The target is a dATP/dGTP diphosphohydrolase MazZ domain-containing protein from Pseudoalteromonas, possibly a single domain of it: MILDLLIEQRDFSLKAFGPHPRLKGVHDHLTKELQELKESPEDLSEWADCVLLSLDGAMRAGASPVELNQFLKLENIHKDKDHYRGQWHELRRDLGHLKTCNHLEIWKAWAMVFFKFLIAAIHRNFSIEQVIDAAKQKLQMNKQRDWPDWQTVPENQAIEHVK

The starting design was a minibinder of 69 residues: MDFDEDMDDLDFIELFLDSIVEFAYESIENMTPEEKKEFRKRTAKYFGLDPEDDFTDEELDKWIRQFFQ

Computed backbone of the complex, before any changes:
Amino acid sequence: MILDLLIEQRDFSLKAFGPHPRLKGVHDHLTKELQELKESPEDLSEWADCVLLSLDGAMRAGASPVELNQFLKLENIHKDKDHYRGQWHELRRDLGHLKTCNHLEIWKAWAMVFFKFLIAAIHRNFSIEQVIDAAKQKLQMNKQRDWPDWQTVPENQAIEHVK
Amino acid sequence: MDFDEDMDDLDFIELFLDSIVEFAYESIENMTPEEKKEFRKRTAKYFGLDPEDDFTDEELDKWIRQFFQ
């Protein structure tokens, strides 16, 4: 159960990134972090960055923490790394599913991104627990960093921490 | 989109991530006025808005388009 993580990430994101409509900004930020993860896939903090941003994207797209936590049902994710074979069939299925979703359920697309990161981590011999614990630790570190005032960052740019 | 190759998981995620922006844009364009109001209520805190404020359809559409800037 990750409800506390979701609430804390939401509250952090509002403080650090502001209330602005940032879904394009979250997408661009996550795309950048994904490239960093590709470069260092052994580093759990890179996985943590990606999963936190995908959860933030889902909540900014309209999911409440309670609703998202119930949808994710992490206990039902299969731990056998061979279970999730046939990736191109999954892509077609998932894209087809998105086109049938209720318009108010845009947030499910971001939740699917989160699931895909967890499955990818399992394929690399990380456990779900390792990834979630890394996300919790990364969130605490992010809370301690200096962030630029979101009011001074252009709305179409990702907000990045100040060293 | 016809993929017969064994794609790395992270490349797979990248393709999916690129697709969801278009999906979100299309979904918002097809919302009814009632759906747009409900969406605004769900997301109001992220835009610094009071969900109980009265507004025109034009103001609502402008607000929603800013969501995806």
């Amino acid at each position: 159960m990750i409800l506390d993580l979701l609430i804390e990430q939401r509250d952090f994101s509002l403080k650090a990134f502001g209330p602005h409509p940032r879904l394009k900004g979250v997408h661009d930020h996550l795309t950048k972090e994904l490239q960093e993860l590709k470069e260092s896939p052994e580093d759990l903090s890179e996985w943590a960055d990606c999963v936190l941003l995908s959860l933030d994207g889902a909540m900014r797209a309209g999911a409440s923490p309670v609703e998202l936590n119930q949808f994710l049902k992490l206990e039902n994710i299969h731990k056998d790394k061979d279970h999730y074979r046939g990736q191109w069939h999954e892509l077609r299925r998932d894209l087809g599913h998105l086109k049938t979703c209720n318009h108010l359920e845009i947030w499910k697309a971001w939740a699917m991104v989160f699931f895909k990161f967890l499955i990818a981590a399992i394929h690399r011999n990380f456990s779900i627990e390792q990834v979630i614990d890394a996300a919790k630790q990364k969130l605490q570190m992010n809370k301690q960093r200096d962030w630029p005032d979101w009011q001074t960052v252009p709305e179409n740019q990702a907000i990045e921490h100040v060293k | 989109m016809d993929f017969d190759e064994d794609m790395d998981d992270l490349d797979f995620i990248e393709l999916f991530l690129d697709s969801i922006v278009e999906f979100a844009y299309e979904s918002i364009e097809n919302m009814t006025p009632e759906e747009k109001k409900e969406f605004r209520k769900r997301t109001a805190k992220y835009f610094g808005l009071d969900p109980e404020d009265d507004f025109t359809d034009e103001e609502l559409d402008k607000w929603i388009r800013q969501f995806f800037q």

The site was mostly helical. The binder's first helix lay along a hydrophobic surface that included target L30, L34, L91, A109, W110, V113 and F117, bordered by polar H27, K38 and H123. Its second helix reached target H103, L104 and the stretch around M59, while its third met target P21 and L23.

All structures and binding effects described here were computed, and none was measured. Each variant was made by mutating the best binder so far, called the reference, which at first was the starting design.

## Variant 1: M7F and G48K

Predicted binding with M7F and G48K held. Neither loop position had a steady target contact before. F7 now rested against target W88, while K48 still found no partner. Aromatic rings often pair well, but this pairing brought no evident benefit, and the mutations were not kept.

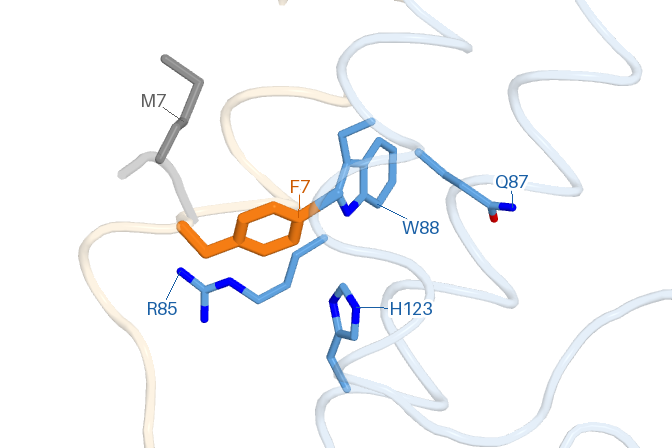
M7F near target R85, Q87, W88 and H123, with the old side chain gray, the new one orange and target residues blue. The close-ups each come from a single predicted structure, whose polar contacts are dashed; the text goes by what most predictions agree on, which may be fewer bonds.

## Variant 2: I13V

The binder carrying I13V matched the reference in modelled binding. Valine is a carbon shorter than isoleucine, yet it reached the same target residues, K116 and F117, from the first helix. The extra carbon appeared dispensable, though the reference stayed unchanged.

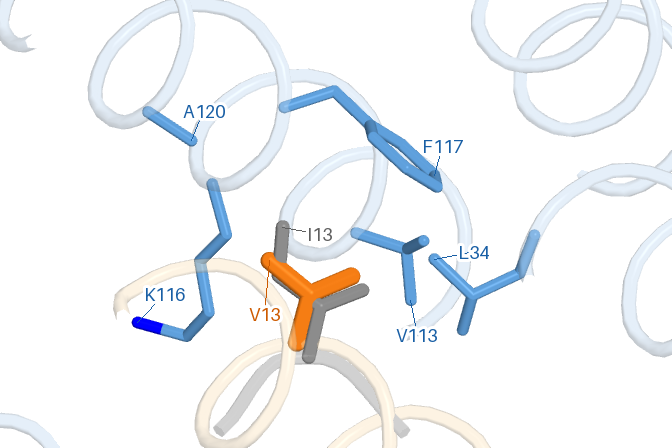
I13V beside target V113, K116, F117 and A120.

## Variant 3: Q69Y

Q69Y was expected to leave binding unaffected. The binder's terminal glutamine had only grazed target K24 and G25, and tyrosine made similarly faint contact with target R22. Elsewhere, binder D9 gained a hydrogen bond to target W88. The ring found no substantial surface to cover and was not retained.

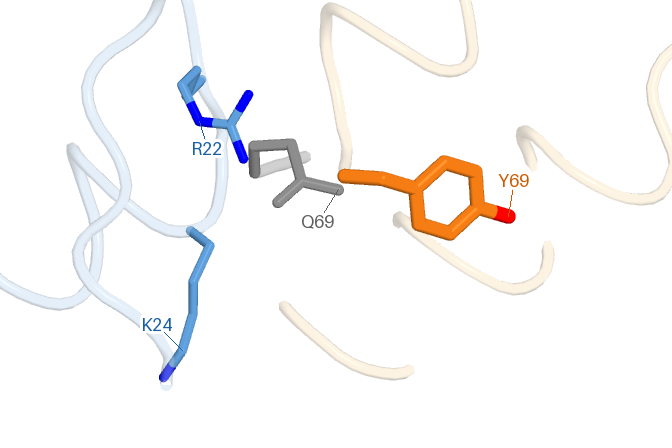
Q69Y with target R22 and K24.

## Variant 4: Y46D, Q66Y and Q69N

Computed binding with Y46D, Q66Y and Q69N stayed level. In the second helix, Y46 had lain against target R10, L14, M59 and R60; aspartate instead formed a salt bridge with R10 and touched target S64.

Near the binder's end, Y66 met target H20 and E155, and N69 made a backbone hydrogen bond with target N156, where both glutamines had been only lightly engaged. Binder F47, however, lost target H20 and P21. Gains and losses may have cancelled, and the reference stood.

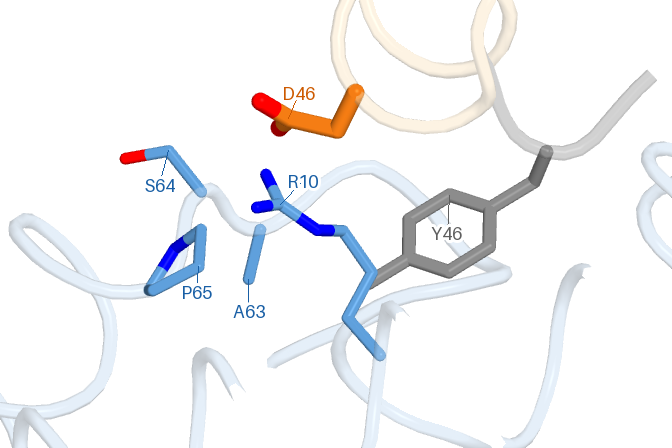
Y46D near target R10, A63, S64 and P65, with the old binder laid onto the new pose.

## Variant 5: D8P, F23V and Y46W

The variant with D8P, F23V and Y46W equalled the reference in predicted binding. Proline removed a salt bridge to target R124, which binder D9 took over. V23 kept target L98 but fell short of I106 and A109. W46 preserved the tyrosine's contacts, added target P19 and hydrogen-bonded to the backbone of target M59. That may have offset the smaller residue at 23, but the effects were not separated. None was adopted.

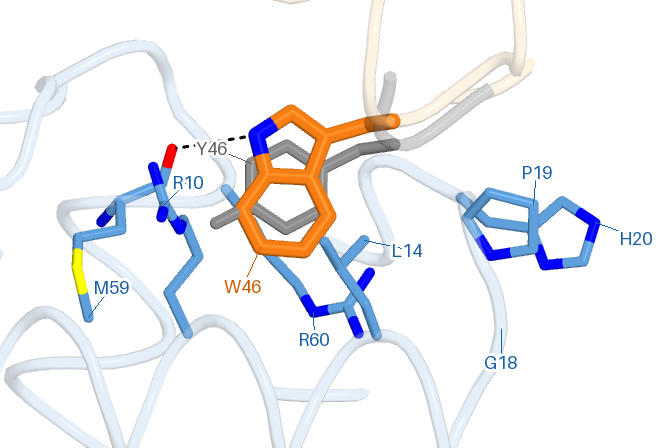
Y46W among target R10, L14, P19, M59 and R60.

## Variant 6: F3L and F12L

F3L and F12L were predicted to make little difference to binding. L3 still touched target W88, and L12 still met target Q87, W88 and L91; binder D4 also came against W88. These positions seemed to accept an aliphatic side chain in place of a ring. The reference kept its phenylalanines.

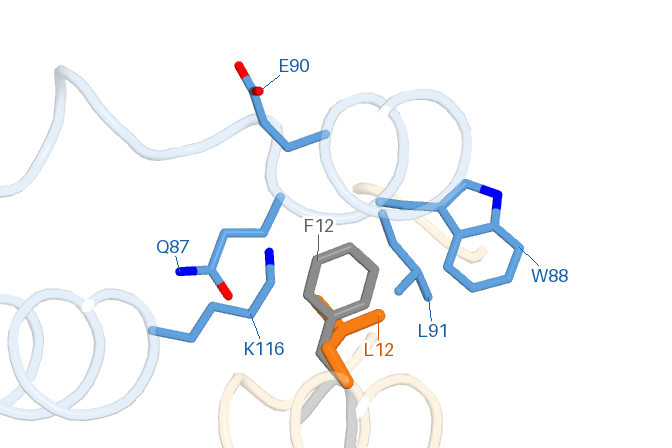
F12L beside target Q87, W88 and L91.

## Variant 7: L10M

Modelled binding with L10M held steady. Methionine sat where leucine had, against target L34, L37, K38 and W47, and farther away binder R42 picked up target G62. A flexible hydrophobic residue of similar size apparently served equally well, and L10 remained.

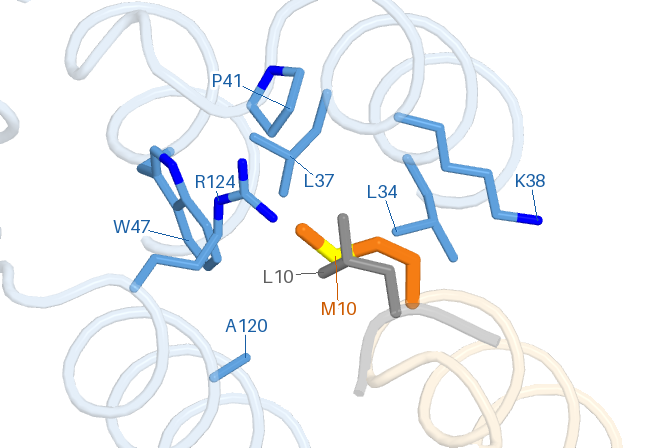
L10M among target L34, L37, K38 and W47.

## Variant 8: N30H

The binder bearing N30H was on a par with the reference in computed binding. N30, late in the first helix, had only brushed target H103, and histidine made no lasting contact. There was probably little to lose at so peripheral a position. The mutation was left behind.

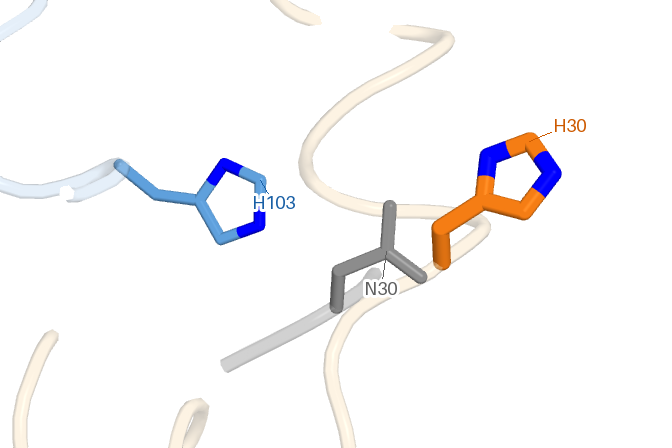
N30H with target H103.

## Variant 9: F23W, M31V and Q66F

F23W, M31V and Q66F together were predicted to compromise binding. F23 had fitted against target L98, I106 and A109; the larger tryptophan left A109 and extended to target K99 and C101. V31 lost methionine's contact with target H103, and F66 had no stable partner. Binder F12 also lost target W88, while D9 and L10 engaged target R124.

A poor fit at 23 or the loss at 31 could explain the decline, but neither mutation was tested alone. The variant was discarded.

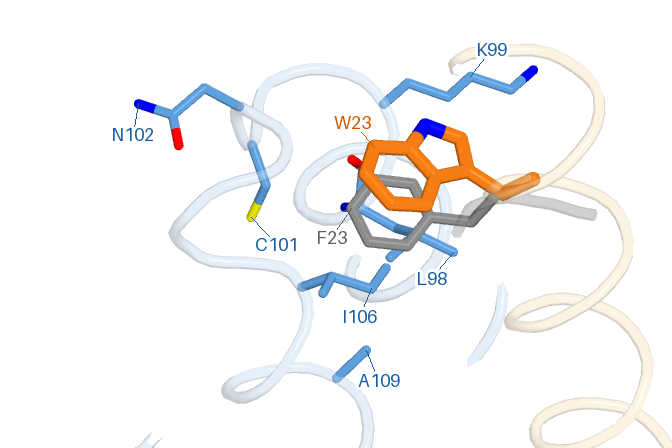
F23W among target L98, K99, C101, I106 and A109.

## Variant 10: F3A, Y46M and F67Y

Predicted binding with F3A, Y46M and F67Y was about the same. A3 gave up target W88, and M46 retained target R10 and M59 but not L14 or R60. Y67 kept the ring against target P21, L23 and A61 and added a backbone hydrogen bond with L23. The rings at 3 and 46 may have contributed little, or the new bond may have compensated. The reference was retained.

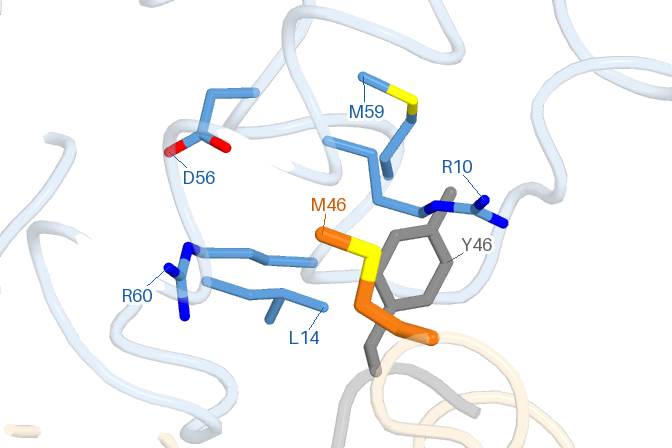
Y46M near target R10, L14, M59 and R60, with the old binder superimposed on the new pose.

## Variant 11: N30Q, F47Y and Q66F

The variant carrying N30Q, F47Y and Q66F matched the reference in expected binding. The longer Q30 reached target H103 more fully, and F66 settled on target P21. Y47 kept target H20 but let go of P21. This looked like a redistribution of contacts, and nothing was carried forward.

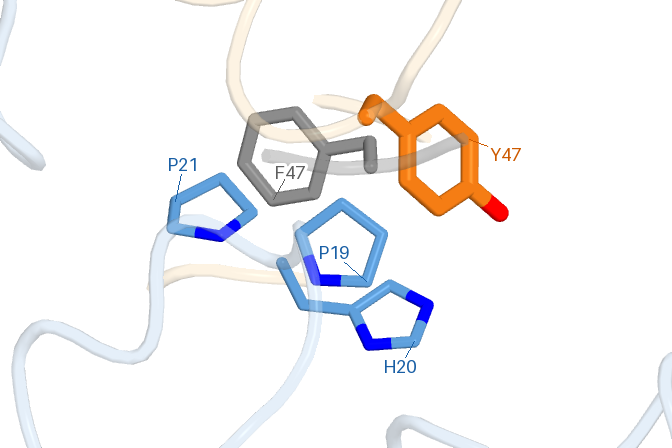
F47Y beside target P19, H20 and P21.

## Variant 12: I20A

I20A was predicted to improve binding. In the middle of the first helix, isoleucine had pressed against target A109, W110 and V113, whereas alanine touched only A109. Binder L17 now reached V113, and binder D9 and L10 engaged target R124, although binder R42 lost its salt bridge to target E67.

Isoleucine may have been too bulky for the helices to sit comfortably together, and alanine also favors helical structure. A residue with many neighbors can still be worth shrinking. This variant became the reference.

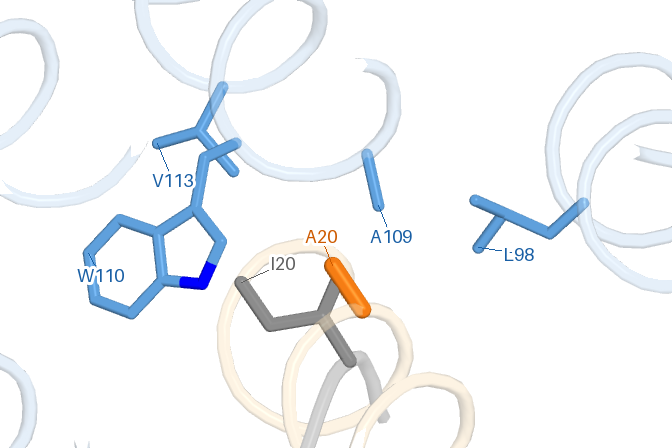
I20A facing target L98, A109, W110 and V113.

## Variant 13: Y25F, R42H and Q66G

Computed binding with Y25F, R42H and Q66G improved. Without the hydroxyl, F25 lay against target L23 and K24, which tyrosine had scarcely reached. In the reference, R42 touched target L104 and formed a salt bridge with E105; histidine instead nestled against target G62 and L104 and hydrogen-bonded to their backbones. G66 lost target P21 but kept a backbone bond with target R22.

Elsewhere, binder D6 engaged target G86 and Q87, while the R124 contacts lapsed. A closer fit at 25 or 42 plausibly helped, though the credit could not be divided. All three mutations entered the reference.

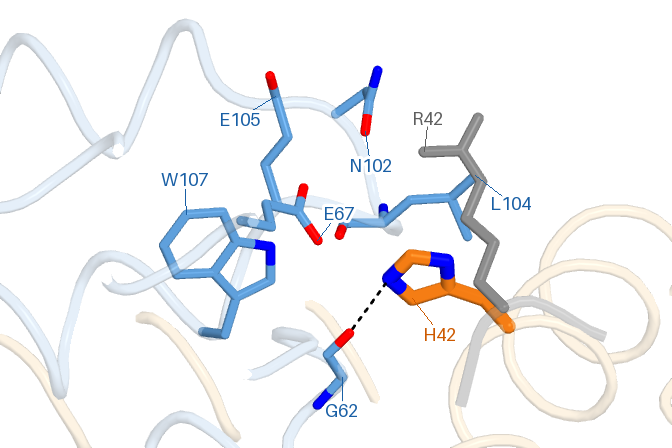
R42H among target G62, E67, L104 and E105.

## Variant 14: I13V, V21T and E35Q

The binder with I13V, V21T and E35Q outperformed the reference in predicted binding. V13 still met target K116 and F117, and binder Q35 touched target H103 as the glutamate had. T21 stayed against target H27 but left W110, which binder L17 now contacted.

These small shifts did not clearly explain the gain. I13V alone had been neutral in the starting design, which tentatively pointed to the added polarity at 21 or the removed charge at 35. All three were carried forward.

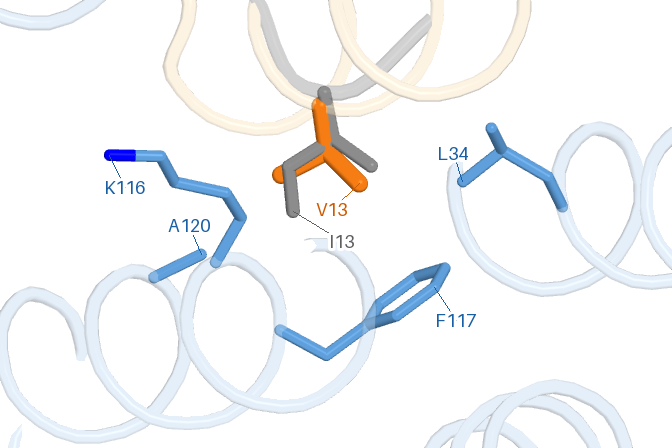
I13V near target L34, K116, F117 and A120.

## Variant 15: A24V and Y46N

A24V and Y46N were expected to strengthen binding. Alanine had hardly reached target L23 and I106, and valine made firm contact with both. N46 gave up the tyrosine's contacts with target R10, L14, M59 and R60, and its hydrogen bond to D56, to bond with the backbones of target M59 and A63. Binder T21 gained a hydrogen bond to target W110, and binder H42 exchanged target G62 for a bond to E67.

Valine may have filled a hydrophobic gap while the amide satisfied exposed backbone groups. Neither effect was isolated, and both mutations joined the reference.

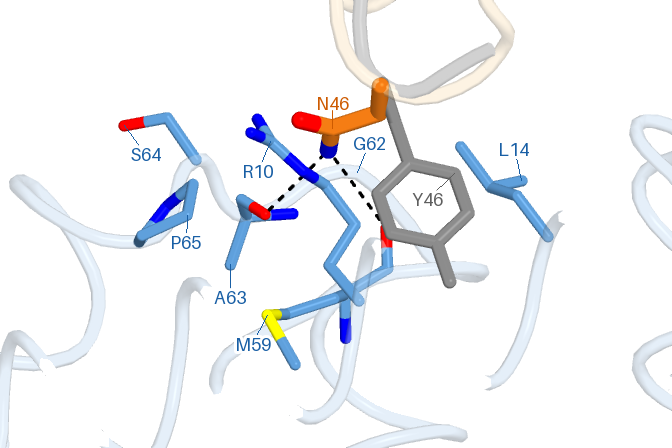
Y46N with target R10, L14, M59 and A63.

## Variant 16: F12Y, E38Q and F67K

Modelled binding with F12Y, E38Q and F67K worsened greatly. F67 had rested on target P21 and made backbone hydrogen bonds with target L23 and K24; lysine kept none of this. Y12 left target Q87 and hydrogen-bonded to target D94 and the L91 backbone, and binder D6 lost Q87 too. Q38 preserved the contacts with target H103.

Losing the third helix's aromatic anchor seemed the likeliest cause, especially as tyrosine at 67 had been tolerated, but the other mutations may have contributed. The reference stayed as it was.

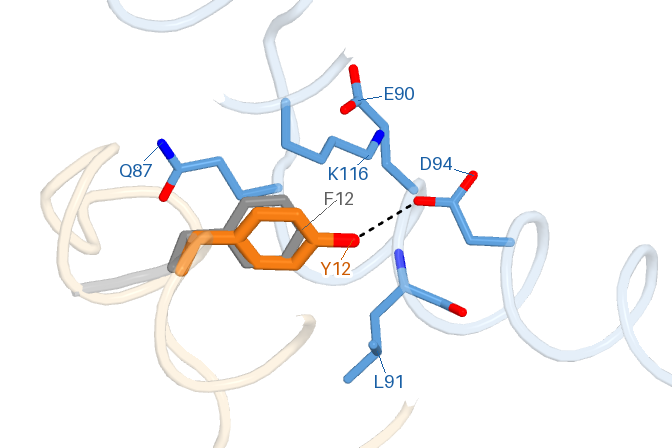
F12Y among target Q87, L91, D94 and K116.

## Variant 17: D11T

The binder carrying D11T matched the reference in computed binding. Aspartate's salt bridge with target K38 gave way to a glancing contact. Binder E14 also paired with K38 in the reference, which may have made this bridge expendable. The mutation was not kept.

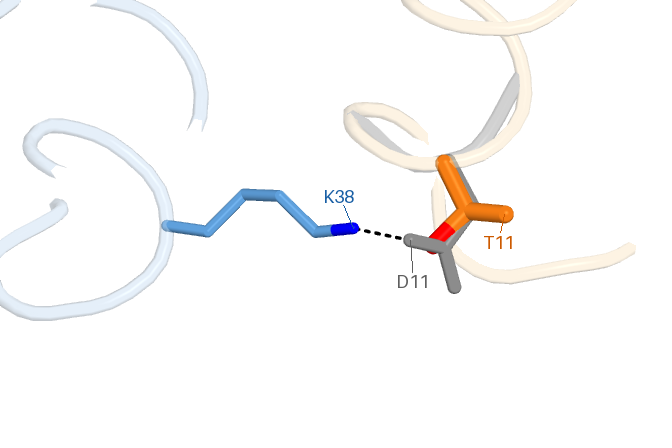
D11T beside target K38.

## The resulting design

The best design was variant 15, which carried I13V, I20A, V21T, A24V, Y25F, E35Q, R42H, Y46N and Q66G. It was predicted to bind far better than the starting design, and its interface was modelled with confidence.

Its sequence was: MDFDEDMDDLDFVELFLDSATEFVFESIENMTPEQKKEFRKHTAKNFGLDPEDDFTDEELDKWIRGFFQ

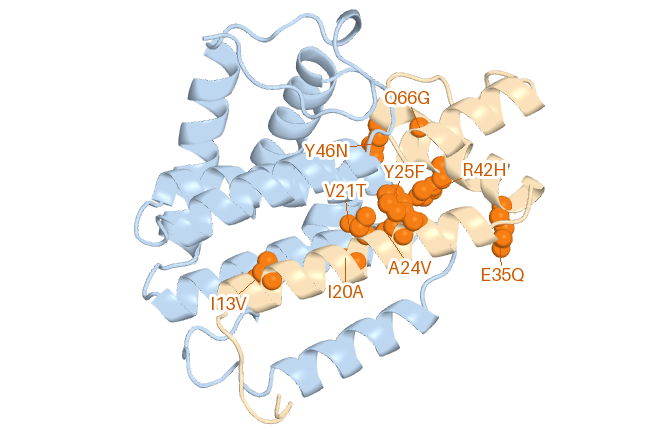
The whole final complex, with the target pale blue, the binder pale orange and side chains that differ from the start as orange spheres.

## What the predictions favor

The predictions favored a first helix with a hydrophobic face of well-matched sizes: L10, V13, F16, L17 and F23, with a small alanine at 20 opposite target A109. I20A was the only mutation that improved predicted binding on its own. Favored combinations added V24 and F25 against target L23, and polar T21 bonding to target H27 and W110. Binder E14 supplied a charged partner for target K38.

In the second helix, the preferred design placed F39 against target L104 and I106 and F47 against target H20 and P21, with hydrogen-bonding side chains at 42 and 46. In the third, an aromatic residue at 67 appeared to secure the contact with target P21.

Extra rings at loosely engaged positions such as 7 and 69 offered no evident gain. The predictions argued against isoleucine's bulk at 20 and, with less certainty about the individual causes, against lysine at 67 and tryptophan at 23 combined with a shortened residue at 31.